Student: The binder covers a stretch of helices and neighbouring loops on a Ferritin/DPS domain-containing protein from Robinsoniella.

The target is: MMQNNSGSTRPVANPDPYPPIKVSRKNPYYAEMLYPAIRAQESEMTAITTYLYQHWILSDRFSDLGKTLMAISKVEMFHLYTIGELITMLGGDPKLANNACECWNADAIDYCQEVHHILAANIASEEGAAAFYQQTAKEIKDPCVSAVLNRLALDEILHVQIFREFLESDKRSV

The starting 74-residue minibinder is: GETYSLKINIKSSSGSEEAKLILDELLAVASYDADSETEEEDDDSTTYTVKDGDNTYTFILYDNGVLIFKYKRN

A model of the two together, with the target as the first chain:
């Protein structure tokens, strides 16, 4: 189901500009710290693919949410690209497998179909993503990398707010 | 603008099939309400290009199961 004109498209990225995607110097240890963002069960890959599935399931009944999920998924694709670039610049190899040959795969996708549970799960996942970026930014001593990670966290915090607004709107419609 | 790449390398007994499934999902997201989508075959790979406003998404799926994701913002 494509977007209709019955509702306004809301911003899905924080209005602050993204800082330059760069690093101060190579550090493969910092590259290792970033891999969970691209390949863990609660990663950008999982967010992208889960929101696509939810779009297909929800769009007929929840057109505005369905449109919003795809807009957010595109922001998460930019996050995926950004982390891959940082890993590369830090001297890592931005692949979806770890050194123990554990790869991201579709089993990470949450296939829940009930909208209230979906919104609650998405809120929890976005909160986890924001916390991961904020904590990793504190641990990394490269100010260029930390600035990027803190900026990505602002998008995840906005996504939490967006999903909470949908959840509150659904409760009020009862 | 700057062009960098994210290498998505899936190593399993069905590697190229898994890479194609991941590609299909990423491509579905990138192409949603996009301006254009093109596909070009080469000897050992297929390249998918999506233009969506100022964004260009490029996916290269190699026969050996390597998937490359590139992004450009103007």
């Amino acid at each position: 189901m494509m977007q209709n004109n019955s509702g306004s498209t809301r911003p899905v990225a924080n209005p602050d500009p993204y800082p330059p995607i760069k690093v101060s110097r190579k550090n493969p240890y910092y590259a290792e710290m970033l891999y969970p963002a691209i390949r863990a069960q609660e990663s950008e890959m999982t967010a992208i693919t889960t929101y696509l599935y939810q779009h297909w399931i929800l769009s007929d009944r929840f057109s505005d949410l369905g449109k919003t999920l795809m807009a957010i998924s595109k922001v998460e694709m930019f996050h995926l690209y950004t982390i891959g670039e940082l890993i590369t610049m830090l001297g890592g190899d931005p692949k979806l497998a770890n050194n123990a040959c554990e790869c991201w795969n579709a089993d990470a996708i949450d296939y829940c179909q009930e909208v209230h549970h979906i919104l609650a799960a998405n809120i929890a996942s976005e909160e986890g993503a924001a916390a991961f970026y904020q904590q990793t930014a504190k641990e990394i001593k490269d100010p260029c990398v930390s600035a990027v990670l803190n900026r990505l966290a602002l998008d995840e915090i906005l996504h939490v707010q967006i999903f909470r607004e949908f959840l509150e709107s659904d409760k009020r419609s009862v | 603008g700057e062009t960098y790449s994210l290498k998505i390398n899936i190593k399993s007994s069905s590697g190229s099939e898994e890479a194609k499934l991941i590609l299909d999902e990423l491509l579905a997201v990138a192409s949603y309400d996009a301006d254009s989508e093109t596909e070009e075959e080469d000897d050992d790979s297929t390249t998918y290009t999506v233009k969506d406003g100022d964004n260009t998404y490029t996916f290269i799926l190699y026969d050996n199961g390597v998937l490359i994701f590139k992004y450009k913002r103007n």

Tutor: Its helix lies against target I48, L52 and K74, and its sheet covers target M77, L80 and Y81. All structures and effects here are computed, not measured.

Student: Do the binder swaps Y4F, D33E and F69Y leave the target bound more firmly?

Tutor: Yes, more firmly, by prediction, and all three carry forward. In the sheet, binder Y69 keeps the packing against target M77, L80 and Y81 and adds a hydrogen bond to M77's backbone, a plausible source of the gain. Binder F4 keeps target Y81, though positions 4 and 5 lose target E85. Loop position 33 makes no lasting contact either way.

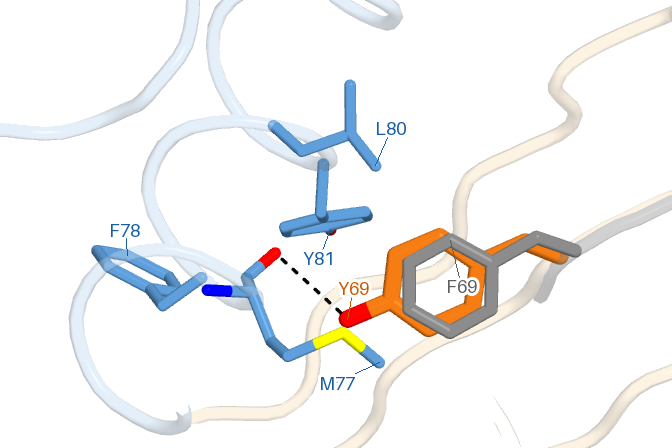
F69Y, old side chain gray and new orange, with target M77, F78, L80 and Y81 in blue. In every panel, a dashed line is a polar contact in that particular model; the text follows the consensus of the predictions, so the two can differ.

Student: Is binding gained or reduced with S5R, V29F and D54Q?

Tutor: Predicted binding is greatly reduced, with no reliable placement of the binder. Its helix residue V29 nestles among target I48, L52, S73 and K74, where phenylalanine may not fit. Binder S5 and D54 have no stable contacts to lose.

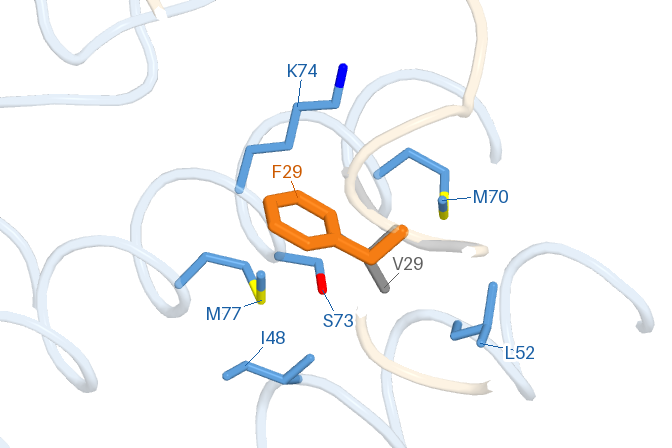
V29F overlaid on the earlier pose, with target I48, L52, S73 and K74.

Student: Do E25L and Y71F make it a weaker binder?

Tutor: Stronger, in fact, as modelled, so this becomes the best design so far. Binder L25, in the helix, keeps target T49 and L52 and reaches W104, a greasy patch that probably suits leucine better than glutamate. In the sheet, binder F71 retains target F78 and Y81, and binder R73 now meets F78 too.

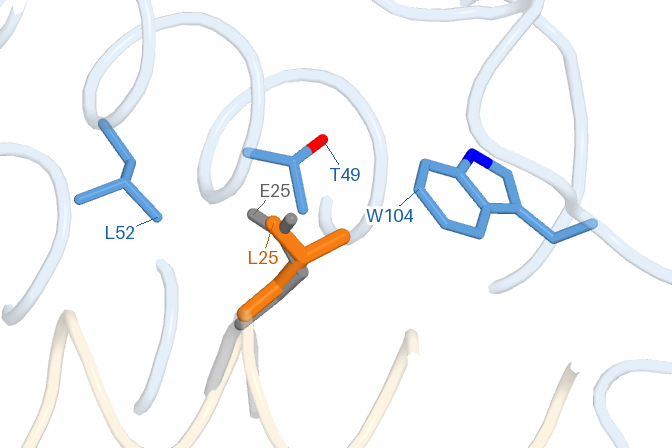
E25L with target T49, L52 and W104.

Student: How would you classify the effect of K7L, A28I and Y69D on binding?

Tutor: Sharply decreased, in the prediction. Binder D69 loses all of tyrosine's contacts, and a short, charged group probably suits that nonpolar surface poorly. Binder I28 adds target W56, while position 7 still only grazes the target.

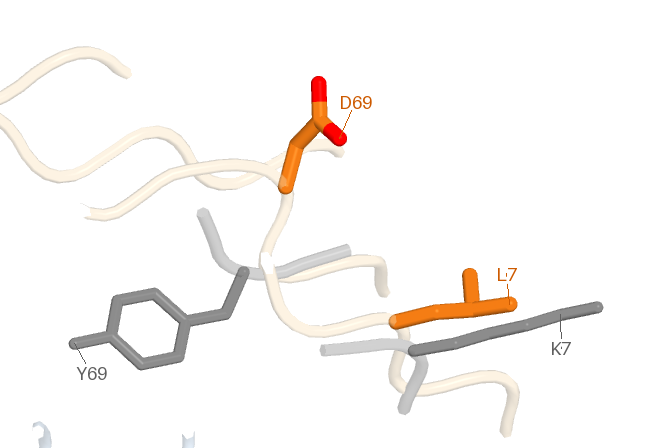
Y69D and K7L, with the old binder overlaid on the new pose.

Student: Any binding penalty from I22V, Y69W and F71Y?

Tutor: Yes, a predicted penalty. Binder W69 keeps the packing but loses the hydrogen bond to target M77, suggesting that a larger ring cannot replace the hydroxyl. Binder V22 trades target L96 for M45, and binder Y71 keeps the same partners.

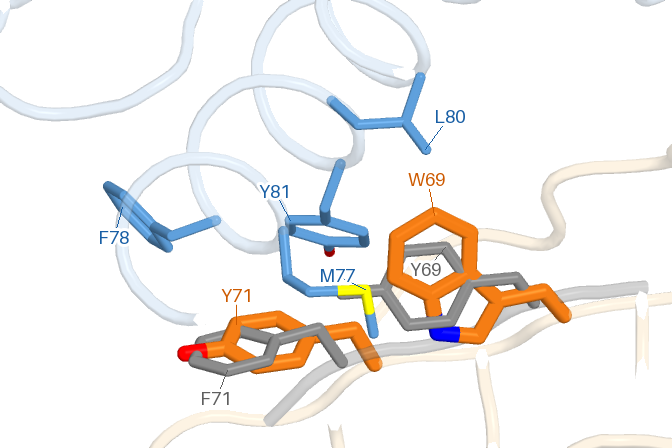
Y69W and F71Y with target M77, F78, L80 and Y81.

Student: Could L25D, A28G and Y32M give a tighter hold?

Tutor: No, a looser hold is expected. Binder D25 loses target W104 and binder G28 loses target L52, while binder M32 preserves tyrosine's contacts. Thinner nonpolar packing may be responsible, and glycine also tends to destabilize helices.

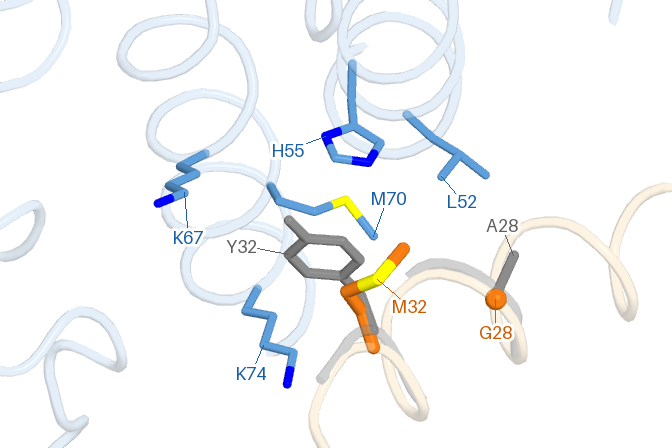
Y32M and A28G with target L52, H55, M70 and K74.

Student: I'm curious whether L6G, K7G and I8F leave the target bound more firmly.

Tutor: Yes, more firmly, as computed, making this the best design so far. In the binder's first strand, position 8 leaves target L96 for L80, Y81, G84 and P94, taking over packing that binder L6 supplied. The glycines may give the ring room to settle. Binder G7's backbone hydrogen-bonds to target E85, and binder E2 gains target P17 and Y18.

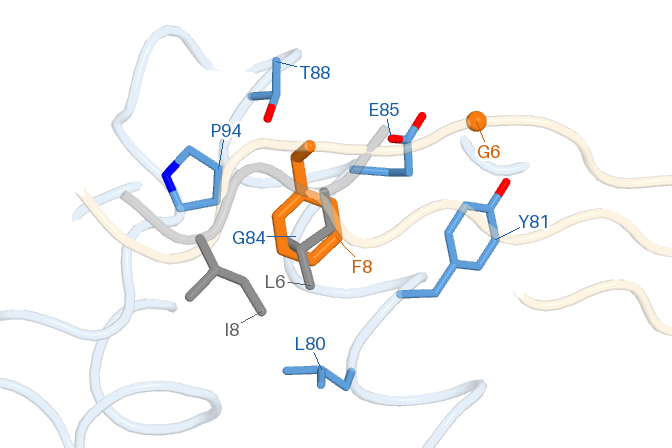
I8F and L6G, the old binder overlaid on the new pose, with target L80, Y81, G84 and P94.

Student: Is binding gained or reduced with F8L, Y32V and Y69N?

Tutor: Heavily reduced, by prediction, and no dependable pose emerges. The binder gives up three rings: two beside target L80 and Y81, and one against target H55 and M70. Their separate costs are unclear.

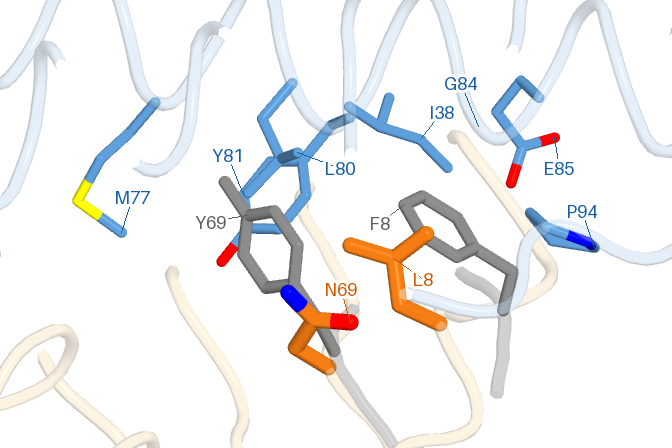
F8L and Y69N with target M77, L80, Y81 and P94.

Student: Might G6K and V29R make it a weaker binder?

Tutor: Yes, far weaker as modelled, with no trustworthy pose. Binder G6 only brushes target Y81 and E85, but lysine could crowd binder F8. Arginine brings bulk and charge to position 29, again suggesting limited room beside target I48 and L52.

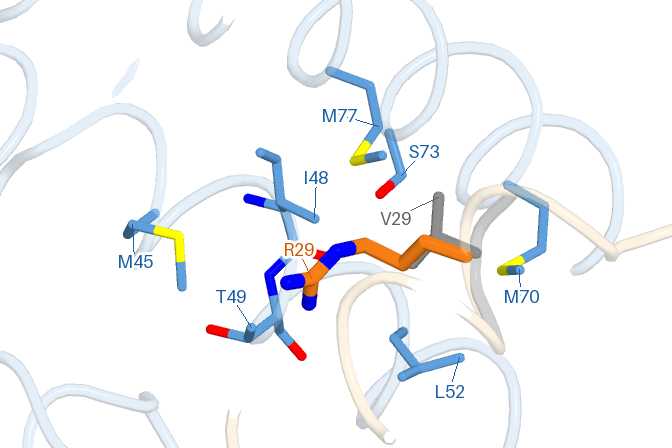
V29R overlaid on the earlier pose, with target I48, L52, S73 and M77.

Student: Classify F4M, S5N and A30I: is binding increased, decreased or unchanged?

Tutor: Decreased, as computed. Binder F4 now rests against target Y18, I21, F78 and Y81, and methionine holds none of them, so this aromatic patch seems to prefer a ring. Binder N5 sits clear, and binder I30 exchanges a backbone hydrogen bond to target K74 for packing on M77.

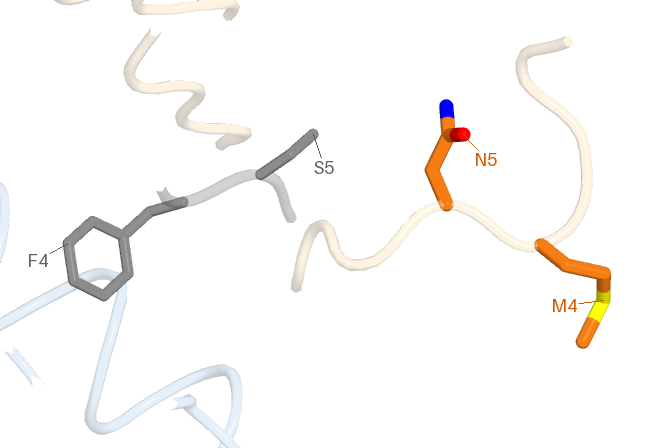
F4M and S5N, with the old binder overlaid on the new pose.

Student: Any penalty from F4L and Y32V?

Tutor: Yes, a large predicted one. Binder L4 also lets go of the aromatic patch. In the binder's loop, V32 keeps target M70 and the backbone bond to K74 but loses H55, probably because valine is too short.

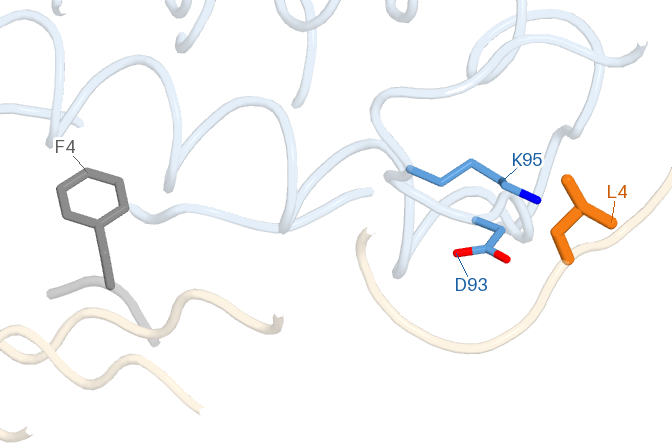
F4L, the old binder overlaid on the new pose, with target D93 and K95.

Student: Could F4V, A28L and Y32F tighten the hold?

Tutor: No, the modelled hold is looser. Binder L28 adds target W56 and binder F32 retains target H55 and M70, but binder V4 loses all of phenylalanine's partners, the likeliest cost.

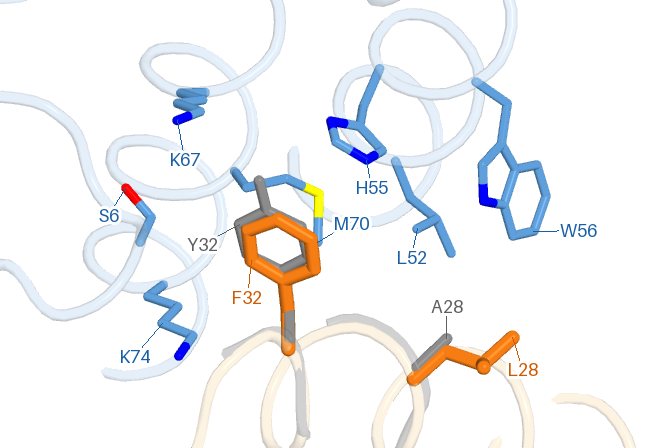
Y32F and A28L with target L52, H55, W56 and M70.

Student: Do N9G, Y32V and D52Y leave the target bound more firmly?

Tutor: No, much less firmly, by prediction. Binder V32 again misses target H55, and binder Y52 replaces a salt bridge to target K74 with simple packing, so both reach and charge may matter. Binder position 9 stays marginal.

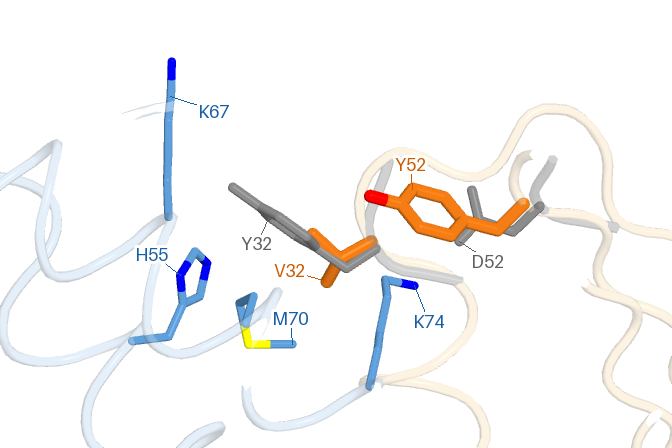
Y32V and D52Y with target H55, M70 and K74.

Student: Is binding gained or reduced with A28L, Y57H and Y69E?

Tutor: Expected binding is greatly reduced. Binder E69 keeps only target Y81, losing L80 and the bond to M77, so an acid again looks ill-suited there. Binder H57 still meets target M77, and binder L28 adds target W56.

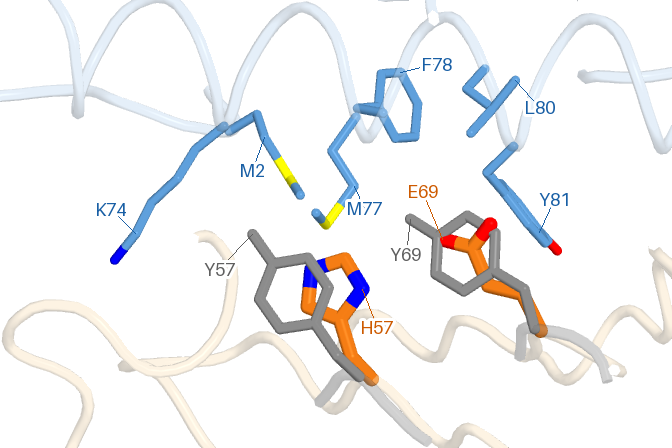
Y69E and Y57H with target M77, L80 and Y81.

Student: I wonder whether I10S and Y69F make it a weaker binder.

Tutor: Yes, weaker in the prediction, and the pose shifts. Binder S10 loses both packing and backbone pairing with target L96. Binder F69 packs as before but lacks the hydroxyl for target M77. Either loss could contribute.

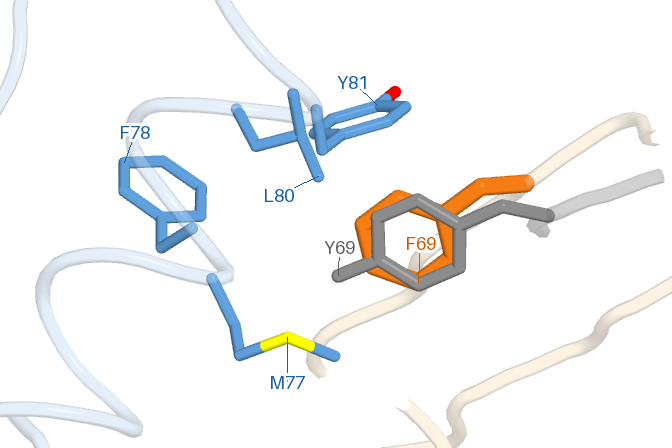
Y69F with target M77, F78, L80 and Y81.

Student: How would you classify binding with F8L and F71W?

Tutor: Decreased, as modelled. Binder L8 keeps target L80 and P94 but loses Y81 and G84, suggesting that a ring spans this site better. Binder W71 keeps the same partners. Binder E2 loses target P17 and Y18, as it does in several unrelated variants, so that loss is hard to pin on one swap.

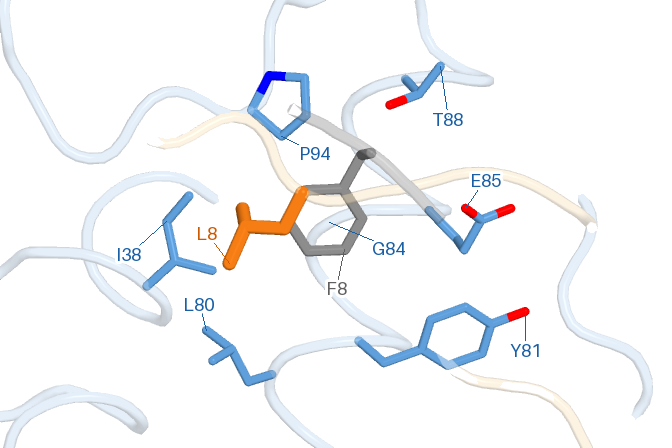
F8L with target L80, Y81, G84 and P94.

Student: Which design is best overall?

Tutor: The one carrying Y4F, L6G, K7G, I8F, E25L, D33E, F69Y and Y71F. It is predicted to bind far better than the start, with a confidently modelled interface.

Its sequence is: GETFSGGFNIKSSSGSEEAKLILDLLLAVASYEADSETEEEDDDSTTYTVKDGDNTYTFILYDNGVLIYKFKRN

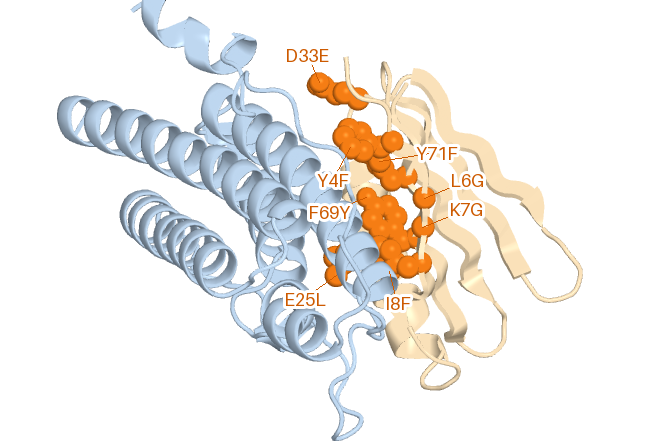
The final complex, target pale blue and binder pale orange, with side chains that differ from the start as orange spheres.

Student: What does this target want from a binder?

Tutor: The swaps come in groups, so each preference is an inference. The predictions favor aromatic rings around target Y81: phenylalanine at binder positions 4, 8 and 71, with glycines at 6 and 7, and tyrosine at 69 to bond with target M77's backbone. In the binder's helix, they favor leucine at 25 and compact valine at 29. They also favor keeping binder I10 on target L96, binder Y32 on target H55, and binder D52 paired with target K74. They disfavor bulk at binder position 29, valine at 32, acids at 25 or 69, and losing the rings at 4 and 8.